# Design review: a minibinder for nitronate monooxygenase

The target was nitronate monooxygenase from Hyphomicrobiales.

Target sequence: MTRSPHWLTSQRLLFQAPIGSIASPDLAVAVCNAGSIGQIAGTWRSTEELRIAIRTIRERTTAPFGVNFVLGFPFEDQLAVALAKGVPIISFLWGDASRYVEQVKAAGAVAIQVVGSTEDAQIAEAAGFDLIVAQGHEAGGHIRGQLGTFVLIPPVRDAVGIPVIAAGGTIVLKKSAK

Starting binder sequence: SHYSNKKQTAEIEVEEEIDDDGEEVYTVRVYVKDEDDPDDEPELIAVVKLETKELVDQFIKDVYAIYDNN

This is the structural model for those sequences.
Amino acid sequence: MTRSPHWLTSQRLLFQAPIGSIASPDLAVAVCNAGSIGQIAGTWRSTEELRIAIRTIRERTTAPFGVNFVLGFPFEDQLAVALAKGVPIISFLWGDASRYVEQVKAAGAVAIQVVGSTEDAQIAEAAGFDLIVAQGHEAGGHIRGQLGTFVLIPPVRDAVGIPVIAAGGTIVLKKSAK
Amino acid sequence: SHYSNKKQTAEIEVEEEIDDDGEEVYTVRVYVKDEDDPDDEPELIAVVKLETKELVDQFIKDVYAIYDNN
């Protein structure tokens, strides 16, 4: 199944929180209704809670939505549920998710890696991710804002050929032909 | 549960930007705070790009309906 470049180039990415009870299905629906891509956290839910959350979203919107996984915590069972339920977008935060790319893409889902450096972006591209979200440290951790998201975007975009979206930015993303 | 929902408050920041095409774009940041822990910092849970002020206004209302019940 091919998702057109249109949604990749005009996407308004939802940045989900790592705490599942806060990032509710209701919020994901609100984001979808606003014309962006809603996401829910998969890491903090049991497999049954995740099935229910996915059903809730589908009952209230036809827009594509995603499930996010935070590396450093167990999520393989939840990932399998999301893929079996046909969730169209899987994103990974706070670590190198290269080992999961083949599983995600084989299920027909778009594989997204959130990165904070050009090196991590190149690793993600080599692993086969479909799209990079570049996120400066100001969005995910309590740190100094020396390298904000906008400073990160040009070097990341120069370093990879796949689309790059700024977390919190709408900087036009162009898919590079190889 | 409903009782858990009374313990969370949303804080929303809106930033107006001009994209590469000269169009206005709105970045909306949603933070949620646990009211039962006054020392807890609000946590960023969503960053959304929206194309119009009308979409922003409606999104803000939807977020407050989810968390604050105000």

All structures and outcomes here came from a structural model and are plausible predictions that no experiment has checked.

## Step 1: p.Leu55Met + p.Ile66Gly

Both swaps lay in the binder's helix, where Leu55 rested against target Ala34 and Ile66 against target Asp26 and Leu27. Predicted affinity fell sharply, and the starting design remained the running best.

The variant could not be placed reliably on the target. Glycine has no side chain and tends to destabilize helices, making it the likelier cause, although it was not tested alone.

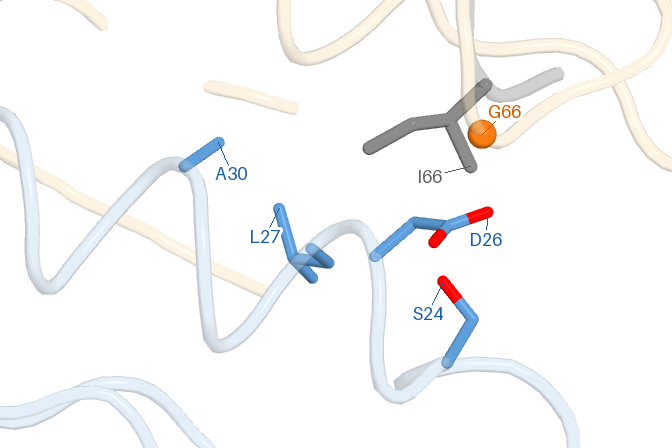
The p.Ile66Gly swap, with the old side chain in gray, the new residue in orange, and target Ser24, Asp26, Leu27 and Ala30 in blue. Each close-up shows one of several predicted models, with close polar atoms joined by dashes; the description keeps to bonds found in a majority of the models.

## Step 2: p.Glu17Asp + p.Asp20Tyr + p.Val25Leu

Binder Glu17 in the first strand, Asp20 in the following loop and Val25 in the second strand had no lasting target contacts. Computed binding went up, and all three swaps entered the running best.

Tyr20 lay against target Ile153 and Arg157, Leu25 grazed target Arg12, and Asp17 stayed free. The binder shifted, losing the hydrogen bond from its Tyr67 to the backbone of target Ile22. The aromatic ring probably helped by covering the isoleucine and the arginine's long side chain.

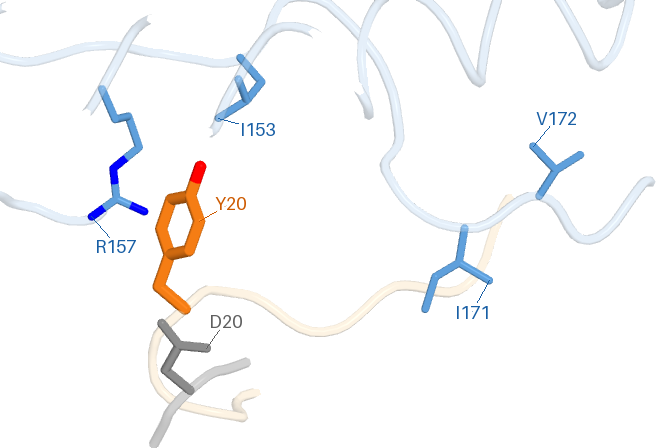
The p.Asp20Tyr swap with target Ile153, Arg157, Ile171 and Val172.

## Step 3: p.Ile18Leu + p.Ala46Val + p.Asp62Asn

In the binder's third strand, Ala46 lightly touched target Gln16, Ile19 and Leu27. Helical Asp62 brushed target Ala30, while first-strand Ile18 had no steady partner. Predicted affinity fell steeply, and the swaps were dropped.

In a shifted pose, Val46 pressed on target Leu27, Asn62 skimmed target Ala30 and Asn33, and binder Leu25 met target Leu14. Leu18 stayed free. Branched valine may have displaced the strand, but the contacts did not explain so large a loss.

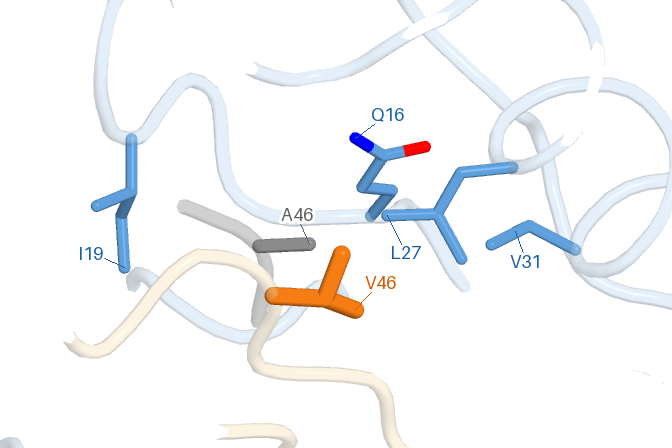
The p.Ala46Val swap among target Gln16, Ile19, Leu27 and Val31.

## Step 4: p.Glu16Arg + p.Asp19Glu + p.Tyr20Gln

In the binder's first strand, Glu16 made no regular contact and Asp19 formed a salt bridge with target Arg12. Tyr20 covered target Ile153 and Arg157. Computed binding went down, leaving the running best unchanged.

None of the new residues held the target, and as the binder moved, its Glu51 stopped packing against target Arg12. Losing the ring and the salt bridge probably mattered, though their shares could not be separated.

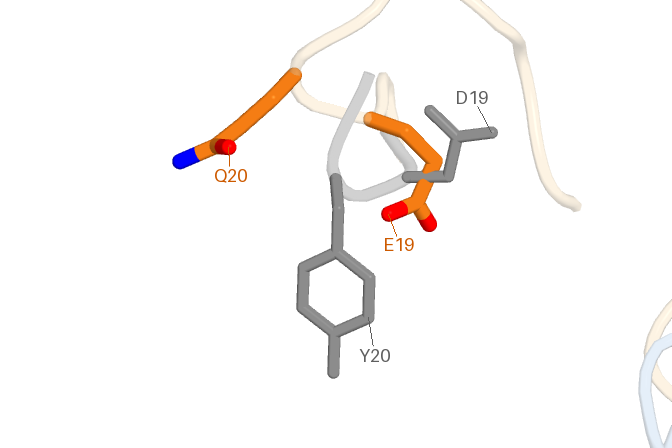
The p.Asp19Glu + p.Tyr20Gln swaps, with the old binder overlaid on the new pose and no target residue near enough to draw.

## Step 5: p.Leu55Asn + p.Asp62Ala

Along the binder's helix, Leu55 sat against target Ala34 and Asp62 just reached target Ala30. Predicted affinity rose, and both swaps were carried forward.

Asn55 kept the contact with target Ala34, while Ala62 settled onto target Ala30. The pose shifted, and binder Glu51 lost its packing against target Arg12. Small, helix-favoring alanine plausibly suited this nonpolar spot better than a carboxylate, although Asn55 may also have contributed.

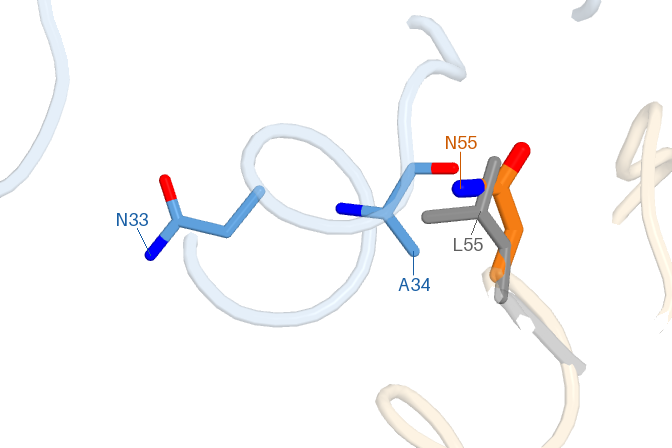
The p.Leu55Asn swap beside target Asn33 and Ala34.

## Step 6: p.Ser4Asp + p.Lys49Pro

Binder Ser4 occupied a loop without steady target contact. Third-strand Lys49 touched target Leu14 and Gly169 and made a backbone hydrogen bond to target Ser36. With this pair, computed binding went up, giving a new running best.

Pro49 preserved those interactions and added target Phe15, whereas Asp4 found no partner. Proline often disrupts strands, but here its compact ring may have fitted the nonpolar surface while holding the backbone in a useful shape.

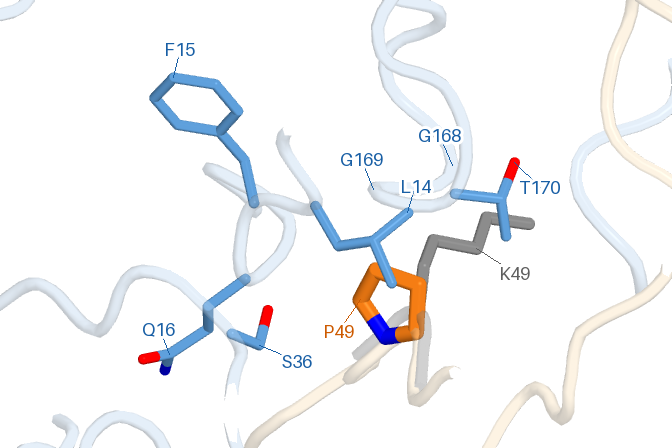
The p.Lys49Pro swap with target Leu14, Phe15, Ser36 and Gly169.

## Step 7: p.Pro49Glu + p.Phe59Tyr

Binder Pro49 contacted target Leu14, Phe15, Ser36 and Gly169, and helical Phe59 nestled among target Leu27, Ala30, Val31 and Ala34. Predicted affinity fell, so neither swap was kept.

Glu49 lost target Phe15, despite reaching target Gly168 and hydrogen bonding to the Gly169 backbone. Tyr59 retained the ring's partners, and a shift brought binder Val48 against target Gln16. The cost may have come from removing proline or from putting a hydroxyl into nonpolar surroundings.

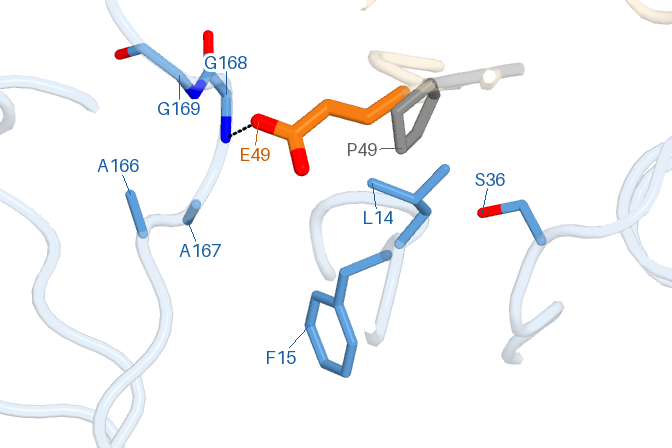
The p.Pro49Glu swap with target Leu14, Phe15, Ser36, Gly168 and Gly169.

## Step 8: p.Asn5Gly + p.Asp37Tyr

Neither Asn5 nor Asp37, both in binder loops, consistently touched the target. Computed binding stayed about level, and the running best was retained.

Gly5 and Tyr37 were likewise unengaged, suggesting that an added aromatic ring offered little without a surface to lie against.

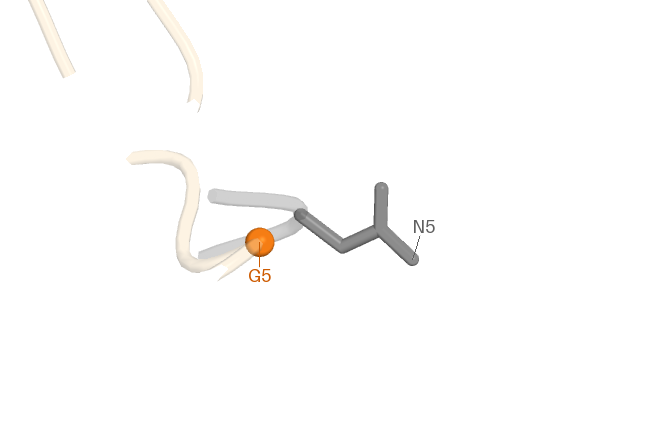
The p.Asn5Gly swap, with no target residue close enough to show.

## Step 9: p.Asp21Lys + p.Glu51Tyr

Both binder loop residues formed salt bridges, Asp21 with target Arg157 and Glu51 with target Arg12. Predicted affinity fell, and the acids stayed in the running best.

The binder moved, leaving Lys21 without a partner and Tyr51 against target Arg12 and Leu14. That packing apparently could not replace the lost charge pairs, and lysine may also have been repelled by target Arg157.

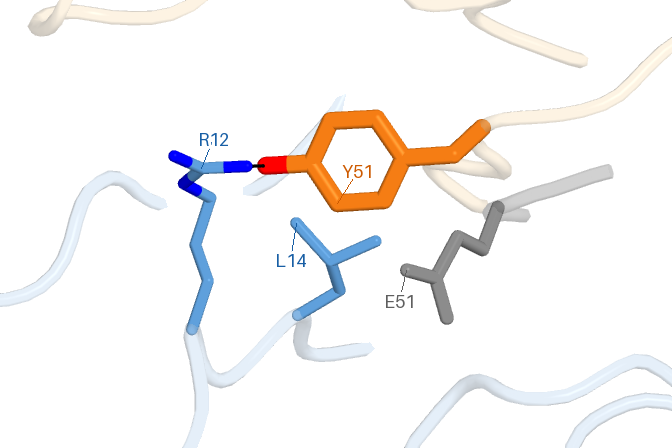
The p.Glu51Tyr swap beside target Arg12 and Leu14.

## Step 10: p.Asp21Tyr + p.Phe59Lys

Binder Asp21 paired with target Arg157, while Phe59 covered the target's helical patch of Leu27, Ala30, Val31 and Ala34. Computed binding went down sharply, and the variant was discarded.

No dependable pose emerged. Burying lysine's charge in a hydrophobic patch would be costly, and removing the salt bridge probably added to the loss.

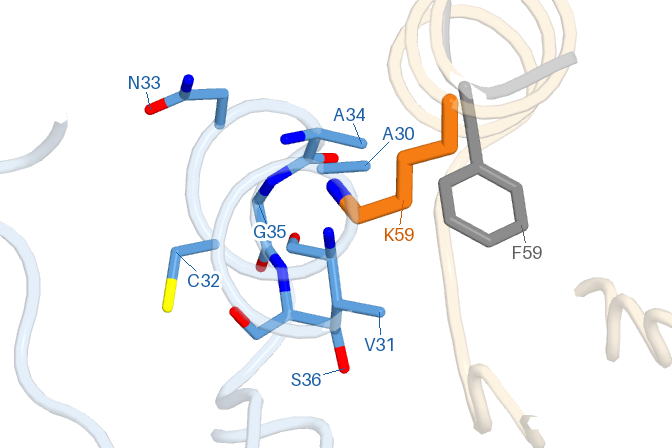
The p.Phe59Lys swap, overlaid on the earlier design's pose, near target Ala30, Val31 and Ala34.

## Step 11: p.Glu24Met + p.Leu25Phe + p.Phe59Asn

In the binder's second strand, Glu24 made a backbone hydrogen bond to target Arg12, which Leu25 grazed. Phe59 occupied the helical patch. A large fall in predicted affinity left the running best in place.

The model gave no trustworthy arrangement of the complex. Asparagine was probably too small and polar to replace the phenyl ring, though the strand swaps could have shared the blame.

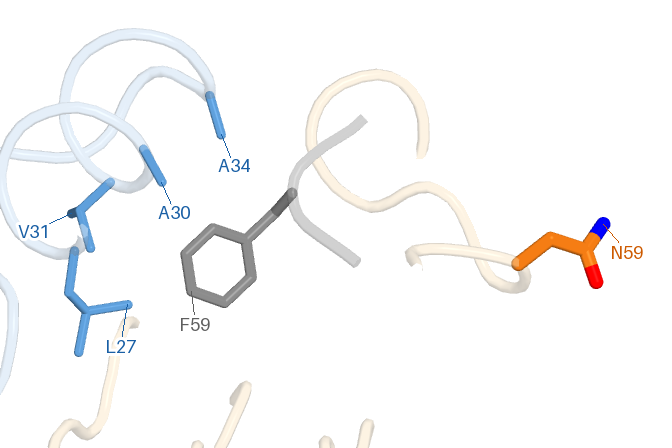
The p.Phe59Asn swap, superimposed on the earlier pose, with target Leu27, Ala30, Val31 and Ala34.

## Step 12: p.Leu25Ser + p.Ile66Arg

Binder Leu25 made glancing contact with target Arg12, and Ile66 leaned on target Asp26. Computed binding went down by a wide margin, and both swaps were rejected.

Ser25 still brushed target Arg12, and Arg66 added a salt bridge to its packing against target Asp26. The contacts therefore did not account for the result. One possibility was that the two hydrophobic side chains had supported the binder's own fold.

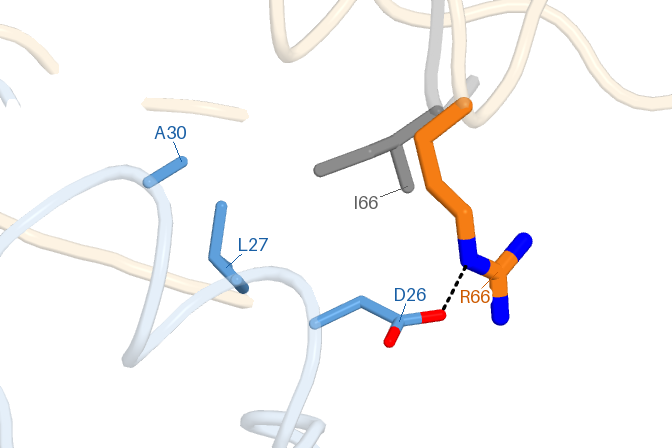
The p.Ile66Arg swap with target Asp26, Leu27 and Ala30.

## Step 13: p.Tyr31Arg + p.Phe59Trp + p.Ala62Ser

The binder's second-strand Tyr31 had no stable target contact, Phe59 filled the helical patch, and Ala62 by now only skimmed target Ala30. Predicted affinity fell far below that of the running best, which stood.

Trp59 hydrogen bonded to the backbone of target Ala30 but lost target Leu27, while Arg31 and Ser62 gained nothing. Binder Val32, Pro49 and Tyr67 picked up contacts in the shifted pose, but binder Tyr20 left target Ile153. Backbone hydrogen bonds from binder Glu24 to target Arg12 and binder Val47 to target Ala17 also disappeared. The larger ring may have levered the binder out of alignment.

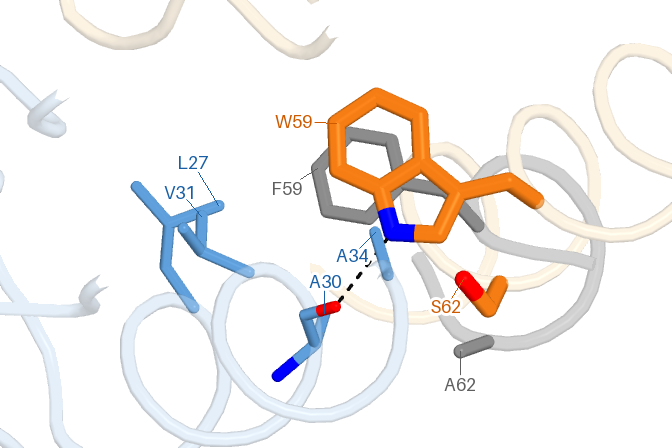
The p.Phe59Trp + p.Ala62Ser swaps with target Leu27, Ala30, Val31 and Ala34.

## Step 14: p.Arg29Thr + p.Pro49Arg

Arg29, in the binder's second strand, just reached target Gly145 and Gln146, while Pro49 lay against target Leu14, Phe15 and Gly169. Computed binding went down, and the pair was set aside.

Thr29 had no steady contact. Arg49 kept target Leu14 and Ser36 but traded target Phe15 and Gly169 for Gly168, and binder Val48 gained target Gln16. Like lysine and glutamate, arginine missed target Phe15, supporting the inference that proline's shape mattered more than charge.

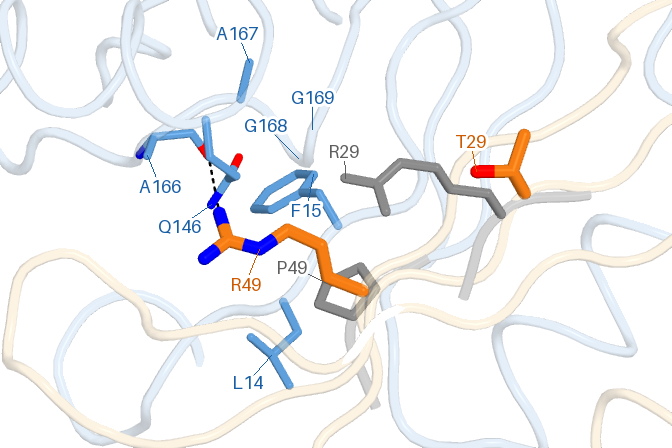
The p.Arg29Thr + p.Pro49Arg swaps with target Leu14, Phe15, Gln146, Gly168 and Gly169.

## Step 15: p.Asn55Tyr + p.Phe59Asp

Binder Asn55 touched target Ala34, and Phe59, one helical turn along, spanned the target's hydrophobic patch. Predicted affinity fell heavily, so the running best kept both residues.

The variant had no reliable placement. A carboxylate shielded from water at position 59 was the likely problem, although the bulk of Tyr55 could not be ruled out.

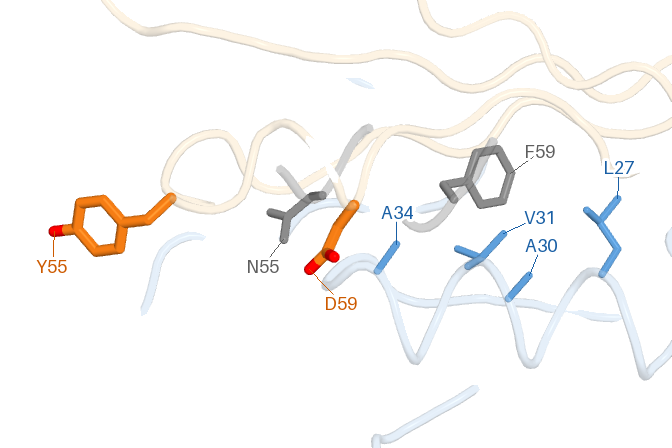
The p.Asn55Tyr + p.Phe59Asp swaps, laid over the earlier pose, with target Leu27, Ala30, Val31 and Ala34.

## Step 16: p.Glu23Ala + p.Glu24Gln

The binder's second-strand Glu23 and Glu24 each made a backbone hydrogen bond to target Arg12. Computed binding was essentially unchanged, and the swaps were not adopted.

Gln24 kept its bond, whereas Ala23 only brushed the arginine. These two charges appeared dispensable, as might be expected for contacts made through the backbone.

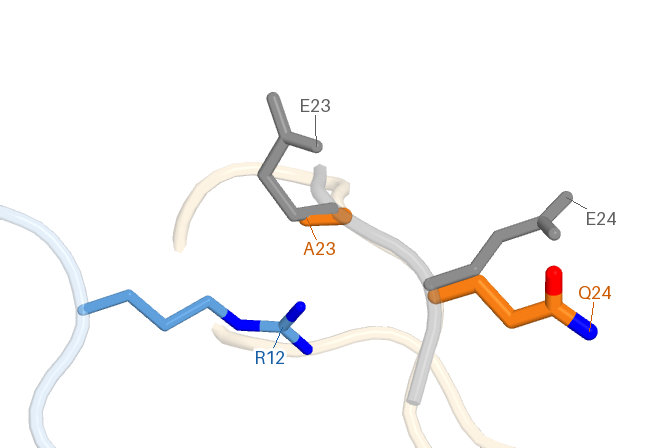
The p.Glu23Ala + p.Glu24Gln swaps beside target Arg12.

## Step 17: p.Glu13Tyr + p.Ile66Tyr

Binder Glu13, in the first strand, had no lasting target partner, and Ile66 rested on target Asp26. Predicted affinity fell, and the running best held.

Tyr13 stayed free and Tyr66 still touched target Asp26. Binder Asp19 gained target Val172, and binder Ala46 gained target Leu27. These contacts left the decline unexplained, though tyrosine may have fitted near the helix end less well than isoleucine.

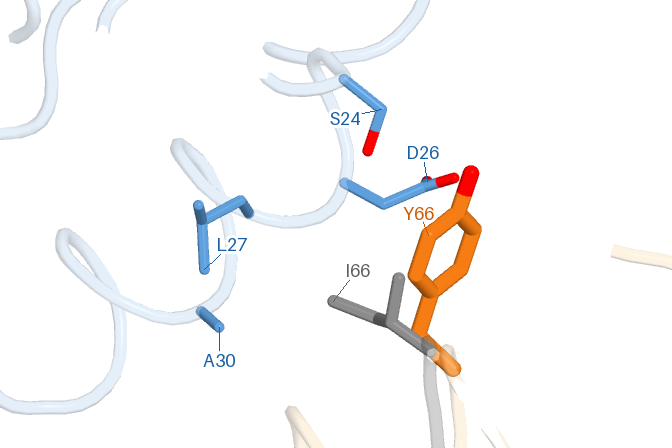
The p.Ile66Tyr swap with target Ser24, Asp26, Leu27 and Ala30.

## Step 18: p.Arg29Asn + p.Val48Tyr

Binder Arg29 grazed target Gly145 and Gln146, and third-strand Val48 sat against target Val31. Computed binding went down steeply, and neither swap was retained.

The model could not settle on a convincing complex. Tyrosine probably overfilled valine's space, but its effect was not separated from that of Asn29.

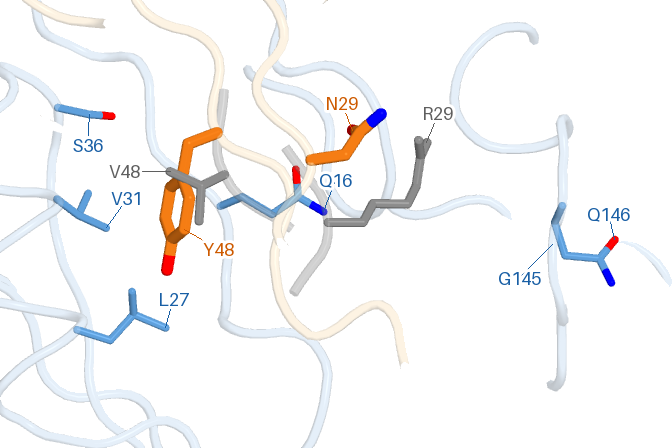
The p.Arg29Asn + p.Val48Tyr swaps with target Gln16, Leu27, Val31, Gly145 and Gln146.

## The final design and what the predictions favored

The best design overall came from step 6, with predicted affinity far above that of the start. It carried p.Ser4Asp + p.Glu17Asp + p.Asp20Tyr + p.Val25Leu + p.Lys49Pro + p.Leu55Asn + p.Asp62Ala, and its interface was modelled with confidence.

Final binder sequence: SHYDNKKQTAEIEVEEDIDYDGEELYTVRVYVKDEDDPDDEPELIAVVPLETKENVDQFIKAVYAIYDNN

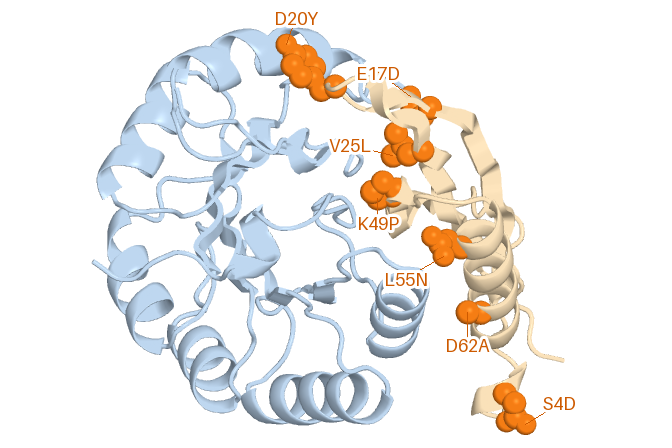
The whole final complex, with the target in pale blue, the binder in pale orange and side chains that differ from the start as orange spheres.

Because swaps always came in groups, preferences at single positions remained inferences. On the binder's helix, the predictions favored Phe59 against target Leu27, Ala30, Val31 and Ala34, flanked by small Ala62 and by aliphatic Ile66 on target Asp26. Polar residues suited the edge, where binder Asn55 met target Ala34 and binder Gln58 hydrogen bonded to the backbone of target Asn33.

Along the third strand, they favored nonpolar side chains of modest size. Binder Leu44, Ile45, Val48 and Leu50 met target Ile19, Leu27, Val31 and Ala34, respectively. Binder Val47 paired backbones with target Ala17, and binder Pro49 fitted against target Leu14, Phe15 and Gly169.

Around this core, they favored an aromatic ring at binder position 20 against target Ile153, acids at binder positions 19 and 51 for target Arg12, and another at 21 for target Arg157. The changes to avoid, on these predictions, were removing those acids, putting polar, charged or larger residues at 59, adding bulk at 46 or 48, and replacing Pro49 or Ile66, even for a new hydrogen bond or salt bridge.